# Designing a minibinder against a Bifidobacterium DUF4192 family protein

The target is a DUF4192 family protein from Bifidobacterium.

Target sequence: MTATITTPETAAKAIDDIRRDAATRLLSIIRRAQHGETIDTRDLAWAADLITDSKANRDMTILAGMHPTTTDHDLTYIGTHVDDHAKTIVNRLMPQTPEHTAELDRVRRLAETMARTTEGRRESAGPLAVAAYLAWAAGDEPAAARHALAALDINDNETLPTLILVMIDRGITIDQLKR

Starting binder sequence: MKYTDEEADELIDDFLEHLGFDDAEDFVDYLDEVEDDFEEEFPDNGDDDDDDFKRDITFLTLFLFRFIQRNLLFIF

Predicted complex (target, then binder):
């Protein structure tokens, strides 16, 4: 198809559709993993690449793992927007620290499996950051530290893995976020 | 894996230095500006070489950093 001159509205809609389709597909993979389904290698690699390249989708994955009862609409909004409404959703969810659940463990293991599937490639960085956060939230500080350090070996300027290491070092746990 | 207070300060100082801030007060001032103007700020960050250095600041990481900052004030 030759490039047709498009209006700004048409271009914006196409970008929004691509973002929405990606976040929806990623969340479907997350929900399947939360329900105990095995995710095939191609979907794992695709998800790893998206989580590494889109910090919004990385954060969506974390919050889906932490809050399995949160609506798909709110989660995909986080994965697709950087605005006051997304800020409101994140600020609402972060201090709600649910008890350690099987669904959290399954998202953590999904992220760990993504990292193994992409081992040696840059696409491991996002999954490792997710795994580090969810391991920390589960109280598994040795695993959280290993994952955070591995993420920093790939990109030594990553904010999230660095913050996780600081929290572990200072003895800050998930329960303290409620304040 | 616990670190001494000196080791924790080094991690934070390395973090701030990597982001290009001289001290925590400058970083807090930056975060306050980013949070106040958060709409559209992140799309604009992709156009500037400095934005490549400013990393993946998101609502989630901003929340975590402010939470850590409050805890560190008791230490300092």

All structures and outcomes described here are computational predictions, and real binding may differ.

## Helix 3 and the target surface around Met94 and Leu163

The variant p.Phe63Leu/p.Phe65Tyr ranks far worse than the starting design, the first incumbent. In the binder's third helix, Phe63 rests against target Met94 and Pro95, and Phe65 against target Leu163. Leucine offers less surface and tyrosine brings a hydroxyl to a nonpolar contact. Either could be costly, but the variant cannot be placed reliably, so its contacts are unknown.

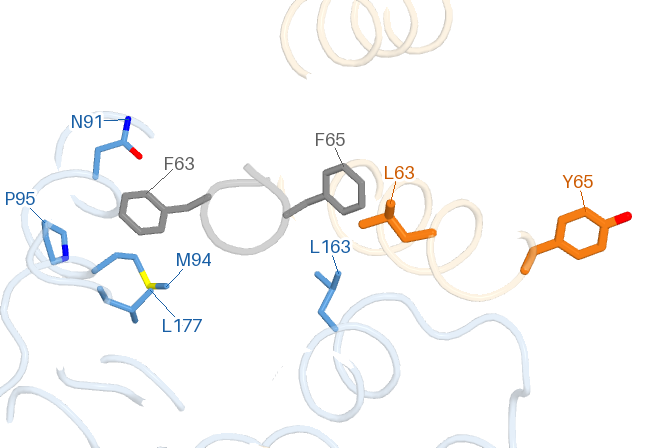
The p.Phe63Leu/p.Phe65Tyr changes on the earlier pose, with old side chains gray, new ones orange and target residues, including Met94, Pro95 and Leu163, blue. The close-ups each come from a single predicted structure, whose polar contacts are dashed; the description keeps to bonds found in a majority of the models.

Predicted binding is much weaker with p.Glu35Arg/p.Phe63Arg/p.Ile68Trp. Binder Glu35 has no steady partner, whereas Ile68 lies against target Leu163, Val166 and Met167. No dependable pose emerges; a charge at 63 and a bulky ring at 68 are both plausible mismatches for their nonpolar surroundings.

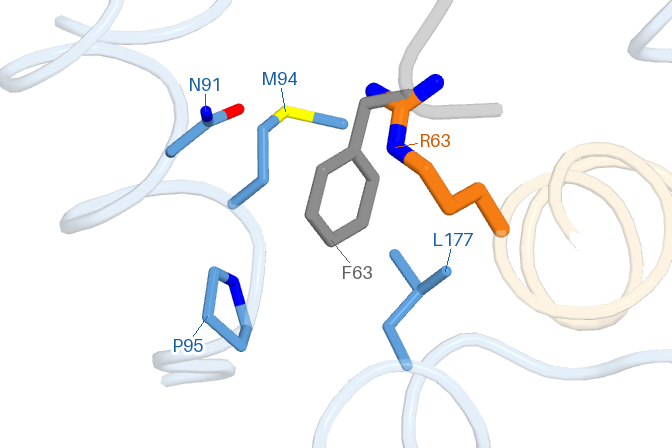
The p.Phe63Arg change on the earlier pose, near target Met94 and Pro95.

The pair p.Phe63Met/p.Ile68Val underperforms in silico. Its placement is again uncertain although both side chains remain hydrophobic, suggesting that shape and size also matter beside target Met94 or Leu163.

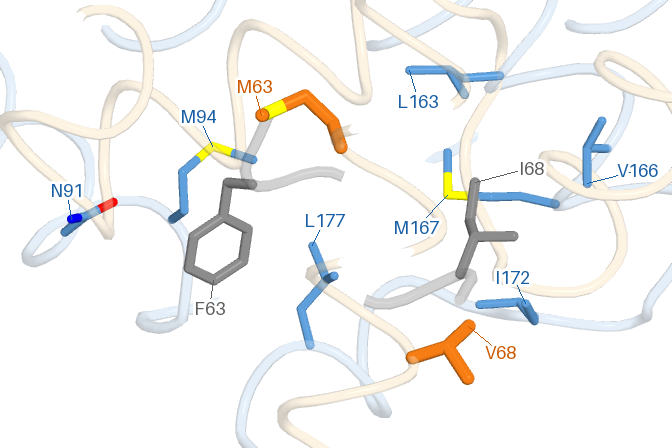
The p.Phe63Met/p.Ile68Val changes on the earlier pose, near target Met94, Leu163 and Met167.

Computed binding is essentially unchanged by p.Asp5Val/p.Phe59Ser/p.Phe67His, and the incumbent stays. Binder position 5 has no steady contact in either form. Ser59 gives up target Val82 and Asp83, but keeps Ala86, Lys87 and Val90 and hydrogen-bonds to the Lys87 backbone. Binder His67 retains target Gln176 and Leu177 while losing Ile172. Neither phenylalanine appears indispensable.

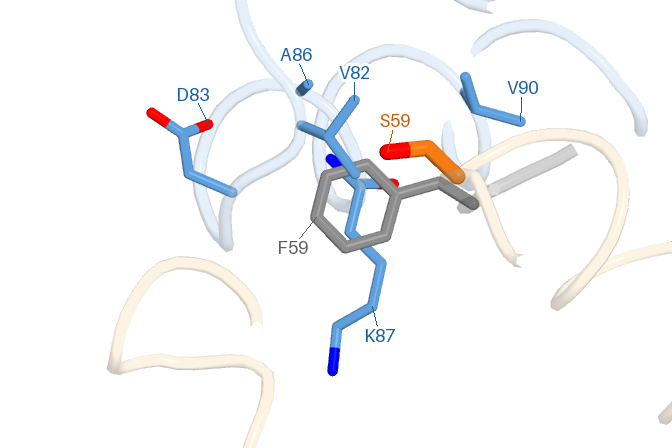
The p.Phe59Ser change beside target Val82, Ala86, Lys87 and Val90.

With p.Phe63Tyr/p.Phe65Tyr/p.Ile68Arg, computed binding goes down sharply. All three changes add polarity where the incumbent meets hydrophobic target residues, including Met94 and Leu163. The cost of burying polar groups may be responsible, though no trustworthy pose confirms this.

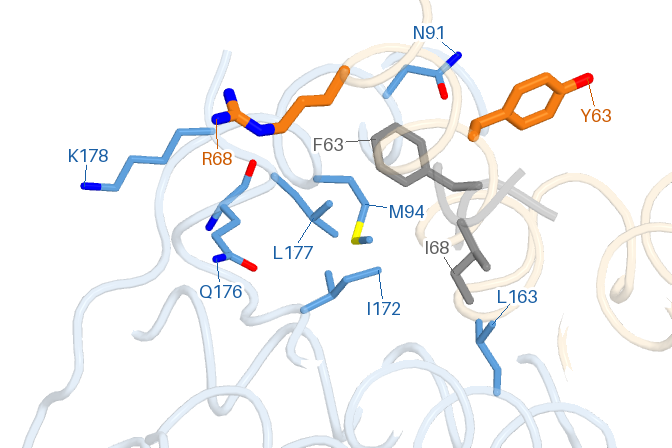
The p.Phe63Tyr/p.Ile68Arg changes with target Met94, Leu163 and Ile172.

## The binder's loops and the adjoining helices

The variant p.Asp56Tyr/p.Phe63Gln/p.Phe67Asn ranks far worse. In the incumbent, loop residue Asp56 forms a salt bridge with target Arg58 and hydrogen bonds with Thr159. Tyrosine cannot supply that charge, and the amides at 63 and 67 remove aromatic surface. The pose is unresolved, and these effects cannot be separated.

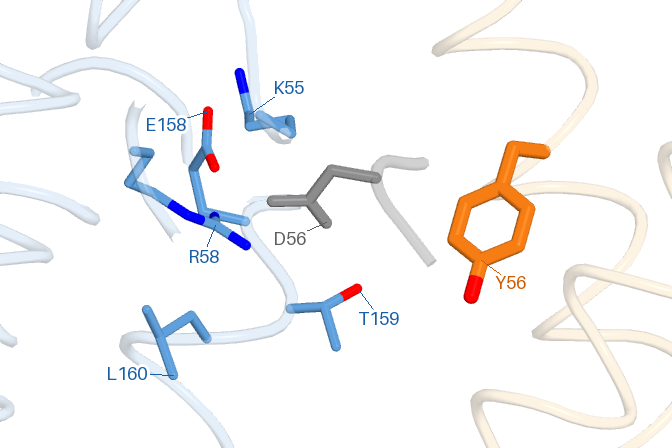
The p.Asp56Tyr change on the earlier pose, near target Arg58 and Thr159.

Predicted binding is stronger with p.Leu19Lys/p.Phe42Tyr, which becomes the incumbent. Binder Leu19 has no steady contact, but lysine reaches the backbone of target Asp156 with a hydrogen bond. Binder Tyr42 preserves phenylalanine's contact with target Val82 and adds hydrogen bonds to the Asp83 and Asp84 backbone and the Asp84 side chain. The pose shifts, bringing helix 1 against target Leu152 and Leu165. Either new donor may contribute.

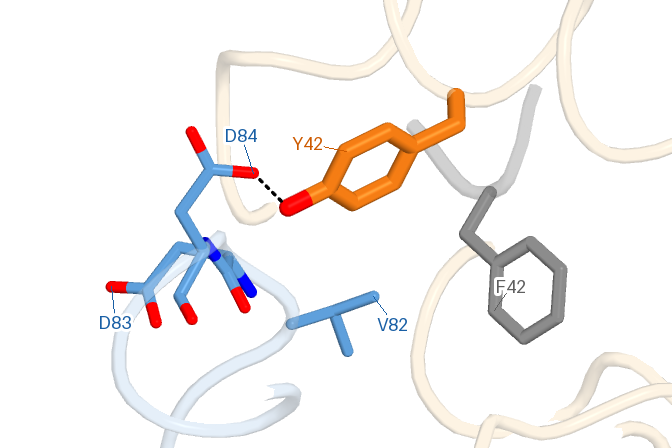
The p.Phe42Tyr change near target Val82, Asp83 and Asp84, with the old binder laid onto the new pose.

The combination p.Leu60Tyr/p.Asn71Ile/p.Leu72Trp underperforms heavily in silico. Binder Leu60 nestles among target Asp59, Ile62 and Met94, while Asn71 meets target Ile172 and Gln176, and Leu72 meets Arg170. The larger rings may crowd these sites, but the variant has no reliable placement to show it.

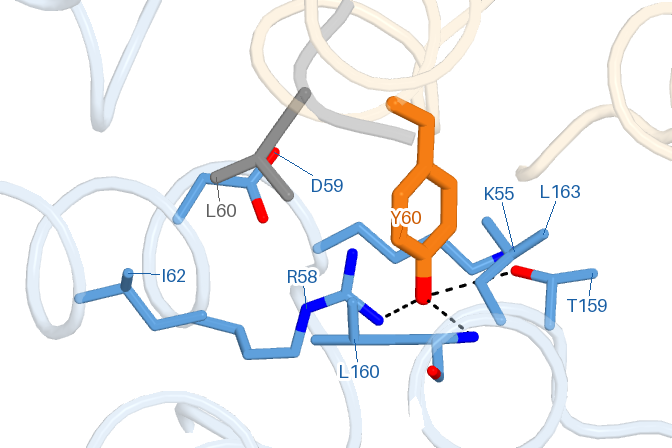
The p.Leu60Tyr change with target Arg58, Asp59 and Ile62.

Computed binding goes down with p.Met1Tyr/p.Phe53Gln/p.Ile68Trp. Binder Tyr1 gains contact with target Asp153. Gln53 hydrogen-bonds to target Ser54 but forfeits the ring's contacts with Arg19, Ala56, Thr80, His81 and Val82. Binder Trp68 leaves target Leu163 and Met167 and reaches Arg170. Lost packing at either 53 or 68 could outweigh the gains.

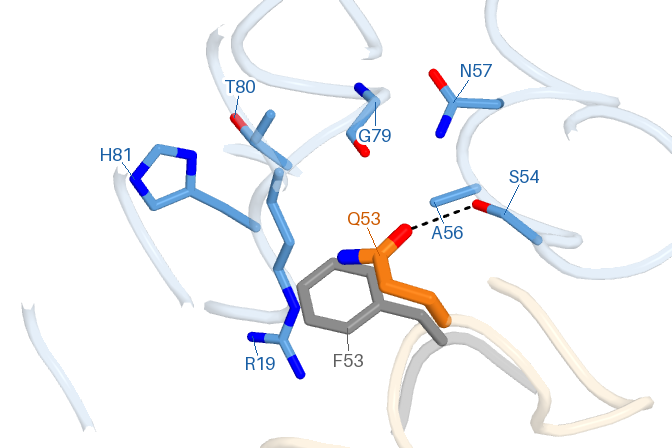
The p.Phe53Gln change beside target Arg19, Ser54, Ala56 and His81.

The variant p.Phe59Glu/p.Asn71Gln ranks about level with the incumbent and is not retained. Binder Glu59 loses target Val82, Asp83 and Ala86, keeps Lys87 and Val90, and hydrogen-bonds to Asn91. Binder Gln71 has the same partners as asparagine. As with serine at 59, a hydrogen bond may compensate for the missing ring.

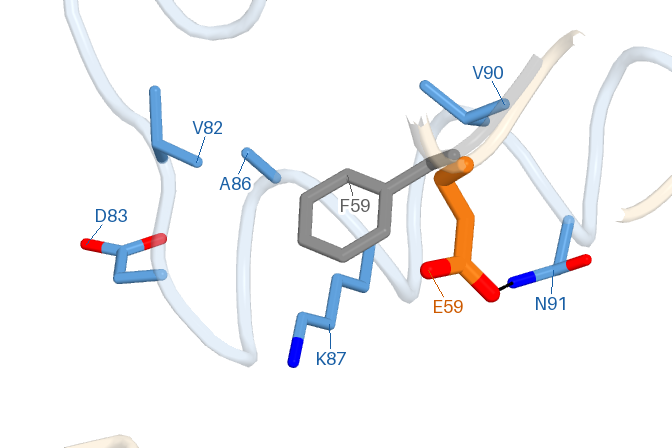
The p.Phe59Glu change near target Lys87, Val90 and Asn91.

For p.Asp49Asn/p.Phe59Met/p.Ile68Val, predicted binding is weaker. Binder position 49 only grazes the target in either form. Met59 keeps just target Lys87 and Val90, without a compensating hydrogen bond. The shorter binder Val68 holds target Met167 but loses Leu163, Val166 and Ile172, so reduced packing at either site is a plausible cause.

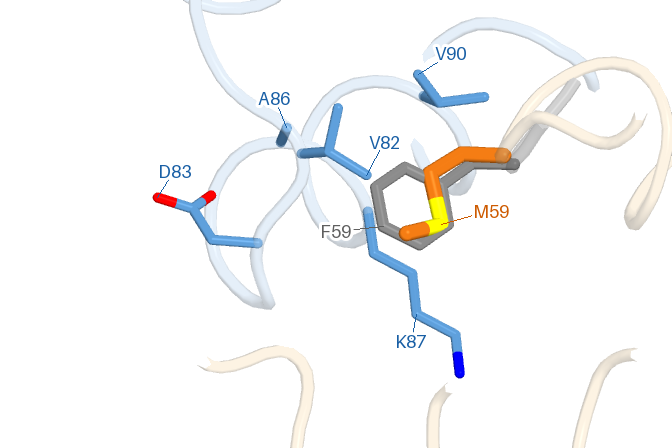
The p.Phe59Met change near target Val82, Lys87 and Val90.

The variant p.Phe21Leu/p.Tyr42Asp/p.Lys54Phe outperforms the incumbent in silico and replaces it. Binder Leu21 loses target Val166 and only brushes Thr162, Asp42 abandons tyrosine's contacts with target Val82 to Asp84, and position 54 remains peripheral. The backbone of binder Asp23 gains a hydrogen bond to target Arg170, but the contacts do not readily explain the improvement.

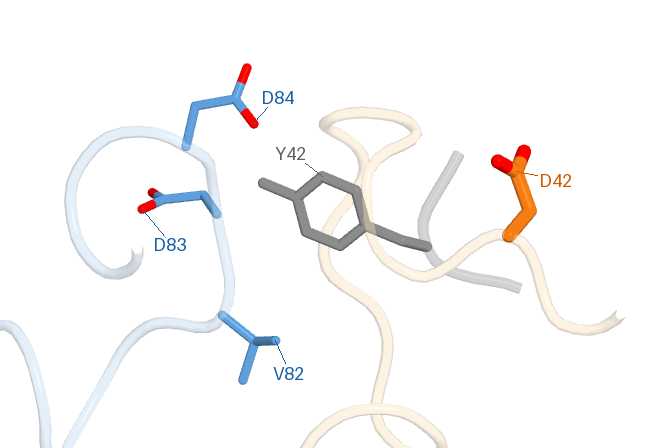
The p.Tyr42Asp change beside target Val82, Asp83 and Asp84.

## The helical faces near target Leu163 and Asp59

Computed binding goes down steeply with p.Leu21Arg/p.Phe65Ser/p.Ile68Met. Binder Leu21 is marginal in the incumbent, but Phe65 covers target Thr159 and Leu163, and Ile68 meets Leu163, Val166, Met167 and Ile172. Serine removes a ring and methionine replaces a branched side chain with a flexible one. Both might loosen this patch, although the new pose is too uncertain to interpret.

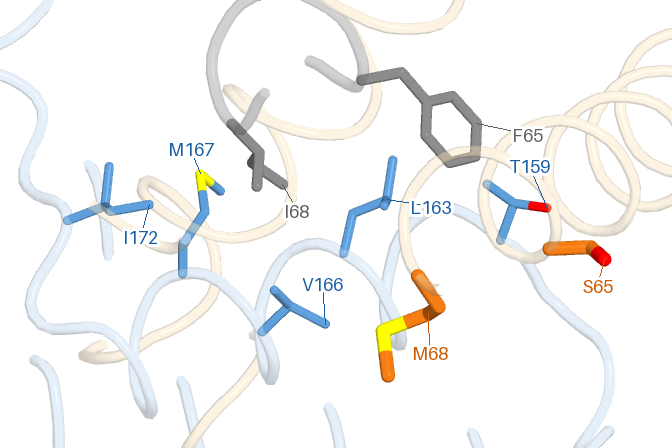
The p.Phe65Ser/p.Ile68Met changes on the earlier pose, near target Thr159, Leu163 and Met167.

The set p.Ala8Leu/p.Thr58Ser/p.Leu60Ile ranks better and is carried forward. Binder Leu8 settles against target Pro142 and Arg146, where alanine scarcely reaches the surface. Ser58 keeps the hydrogen bond to target Asp59 and adds contact with Lys55. Binder Ile60 retains leucine's partners, gains target Leu63 and hydrogen-bonds through its backbone to Asp59. A closer aliphatic fit may help, but the pose also shifts and no change can be credited alone.

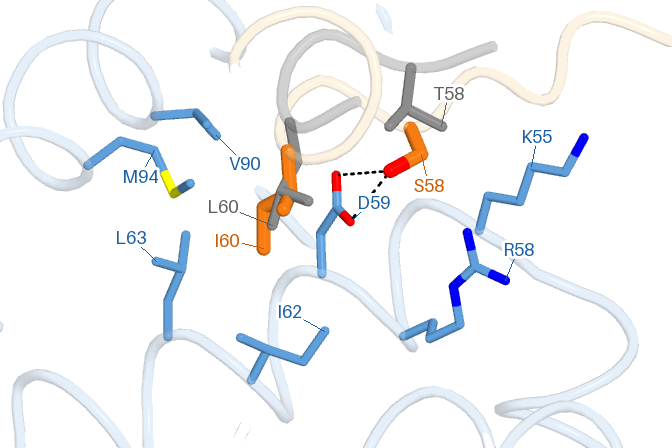
The p.Thr58Ser/p.Leu60Ile changes with target Lys55, Asp59, Ile62, Leu63 and Met94.

## The rim around target Lys55, Arg146 and Arg170

Predicted binding is weaker for p.Tyr30Leu/p.Glu41Leu. In binder helix 2, Leu30 loses tyrosine's contact with target Thr162, and Leu41 cannot maintain the salt bridge to target Lys55. Binder Ile75 also parts from target Arg170. New contacts elsewhere with target Leu163, Leu165 and Val166 apparently do not compensate.

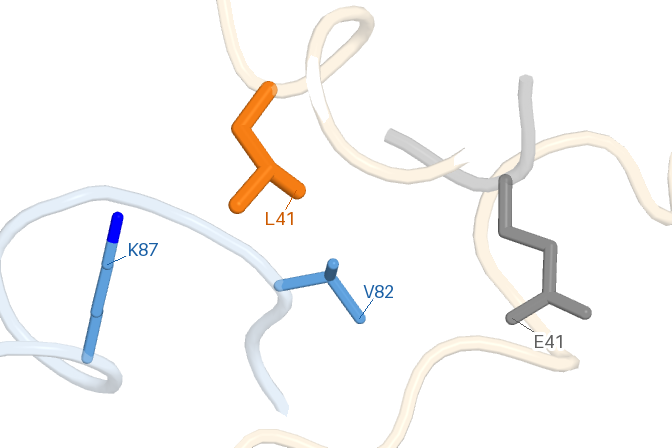
The p.Glu41Leu change near target Val82 and Lys87, with the old binder laid onto the new pose.

The variant p.Glu41Leu/p.Asp56Lys/p.Ile75Asn ranks far worse. The salt bridge disappears again, and binder Lys56 loses aspartate's hydrogen bond to the backbone of target Lys55. Binder Asn75 relinquishes target Arg170 and Ile172. Removing two acids and adding a positive charge near target Lys55 is probably unfavorable, though the loss at 75 may matter too.

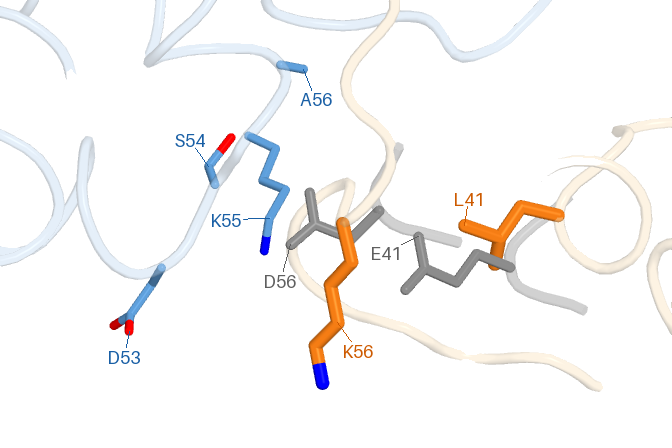
The p.Glu41Leu/p.Asp56Lys changes with target Asp53, Ser54 and Lys55.

In silico, p.Tyr3Asp/p.Ile12Val/p.Phe76Glu underperforms the incumbent. Binder Asp3 loses tyrosine's contact with target Arg146, Val12 exchanges target Ala145 and Asp169 for Leu165, and Glu76 loses a glancing contact with target Arg170. Neither acid forms a steady salt bridge, so packing seems to be surrendered for little return.

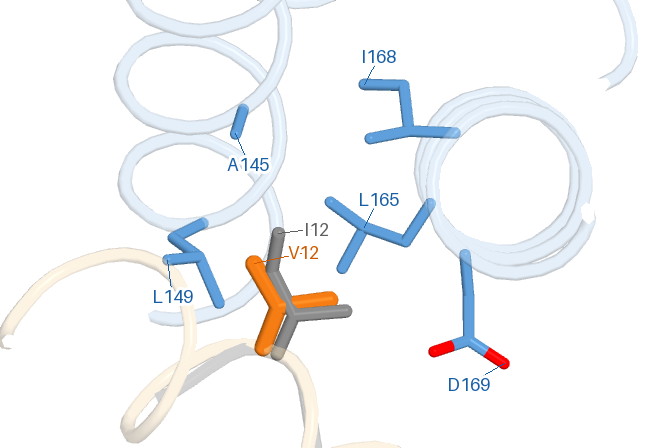
The p.Ile12Val change beside target Ala145, Leu165 and Asp169.

## The interface as a whole

The best design carries p.Ala8Leu/p.Leu19Lys/p.Phe21Leu/p.Phe42Asp/p.Lys54Phe/p.Thr58Ser/p.Leu60Ile. It ranks far better than the starting design, and its interface is predicted with confidence.

Final binder sequence: MKYTDEELDELIDDFLEHKGLDDAEDFVDYLDEVEDDFEEEDPDNGDDDDDDFFRDISFITLFLFRFIQRNLLFIF

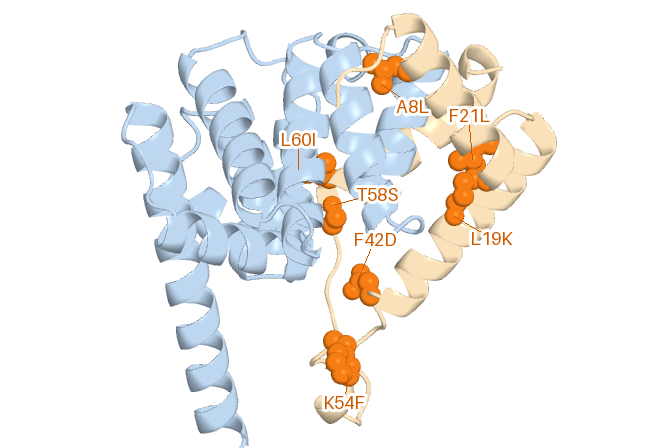
The final complex, with the target pale blue, the binder pale orange and side chains that differ from the start as orange spheres.

The predictions favor a hydrophobic face on binder helix 3: Ile60 against target Ile62 and Leu63, Phe63 and Leu64 around target Met94 and Leu177, Ile68 on target Leu163, and Ile75 beside target Arg170 and Ile172. Every variant altering binder Phe63, Phe65 or Ile68 ranks worse, although none isolates a single change. Positions 59 and 67 appear more tolerant, accepting serine or glutamate and histidine, respectively, in the combinations tried.

Around this core, the predictions favor nonpolar side chains at binder positions 8, 11, 12 and 15, facing the target surface that includes Pro142, Ala145, Leu149 and Leu152, with tyrosines at 3 and 30 against target Arg146 and Thr162. The preferred polar groups are a donor at binder 19 for target Asp156 and Asn157, a small hydroxyl side chain at 58 for target Asp59, and acids at 41 and 56 beside target Lys55. They disfavor combinations that put bulky rings at binder 60 or 68, shrink or add polarity to 63, 65 or 68, or remove the negative charge near target Lys55.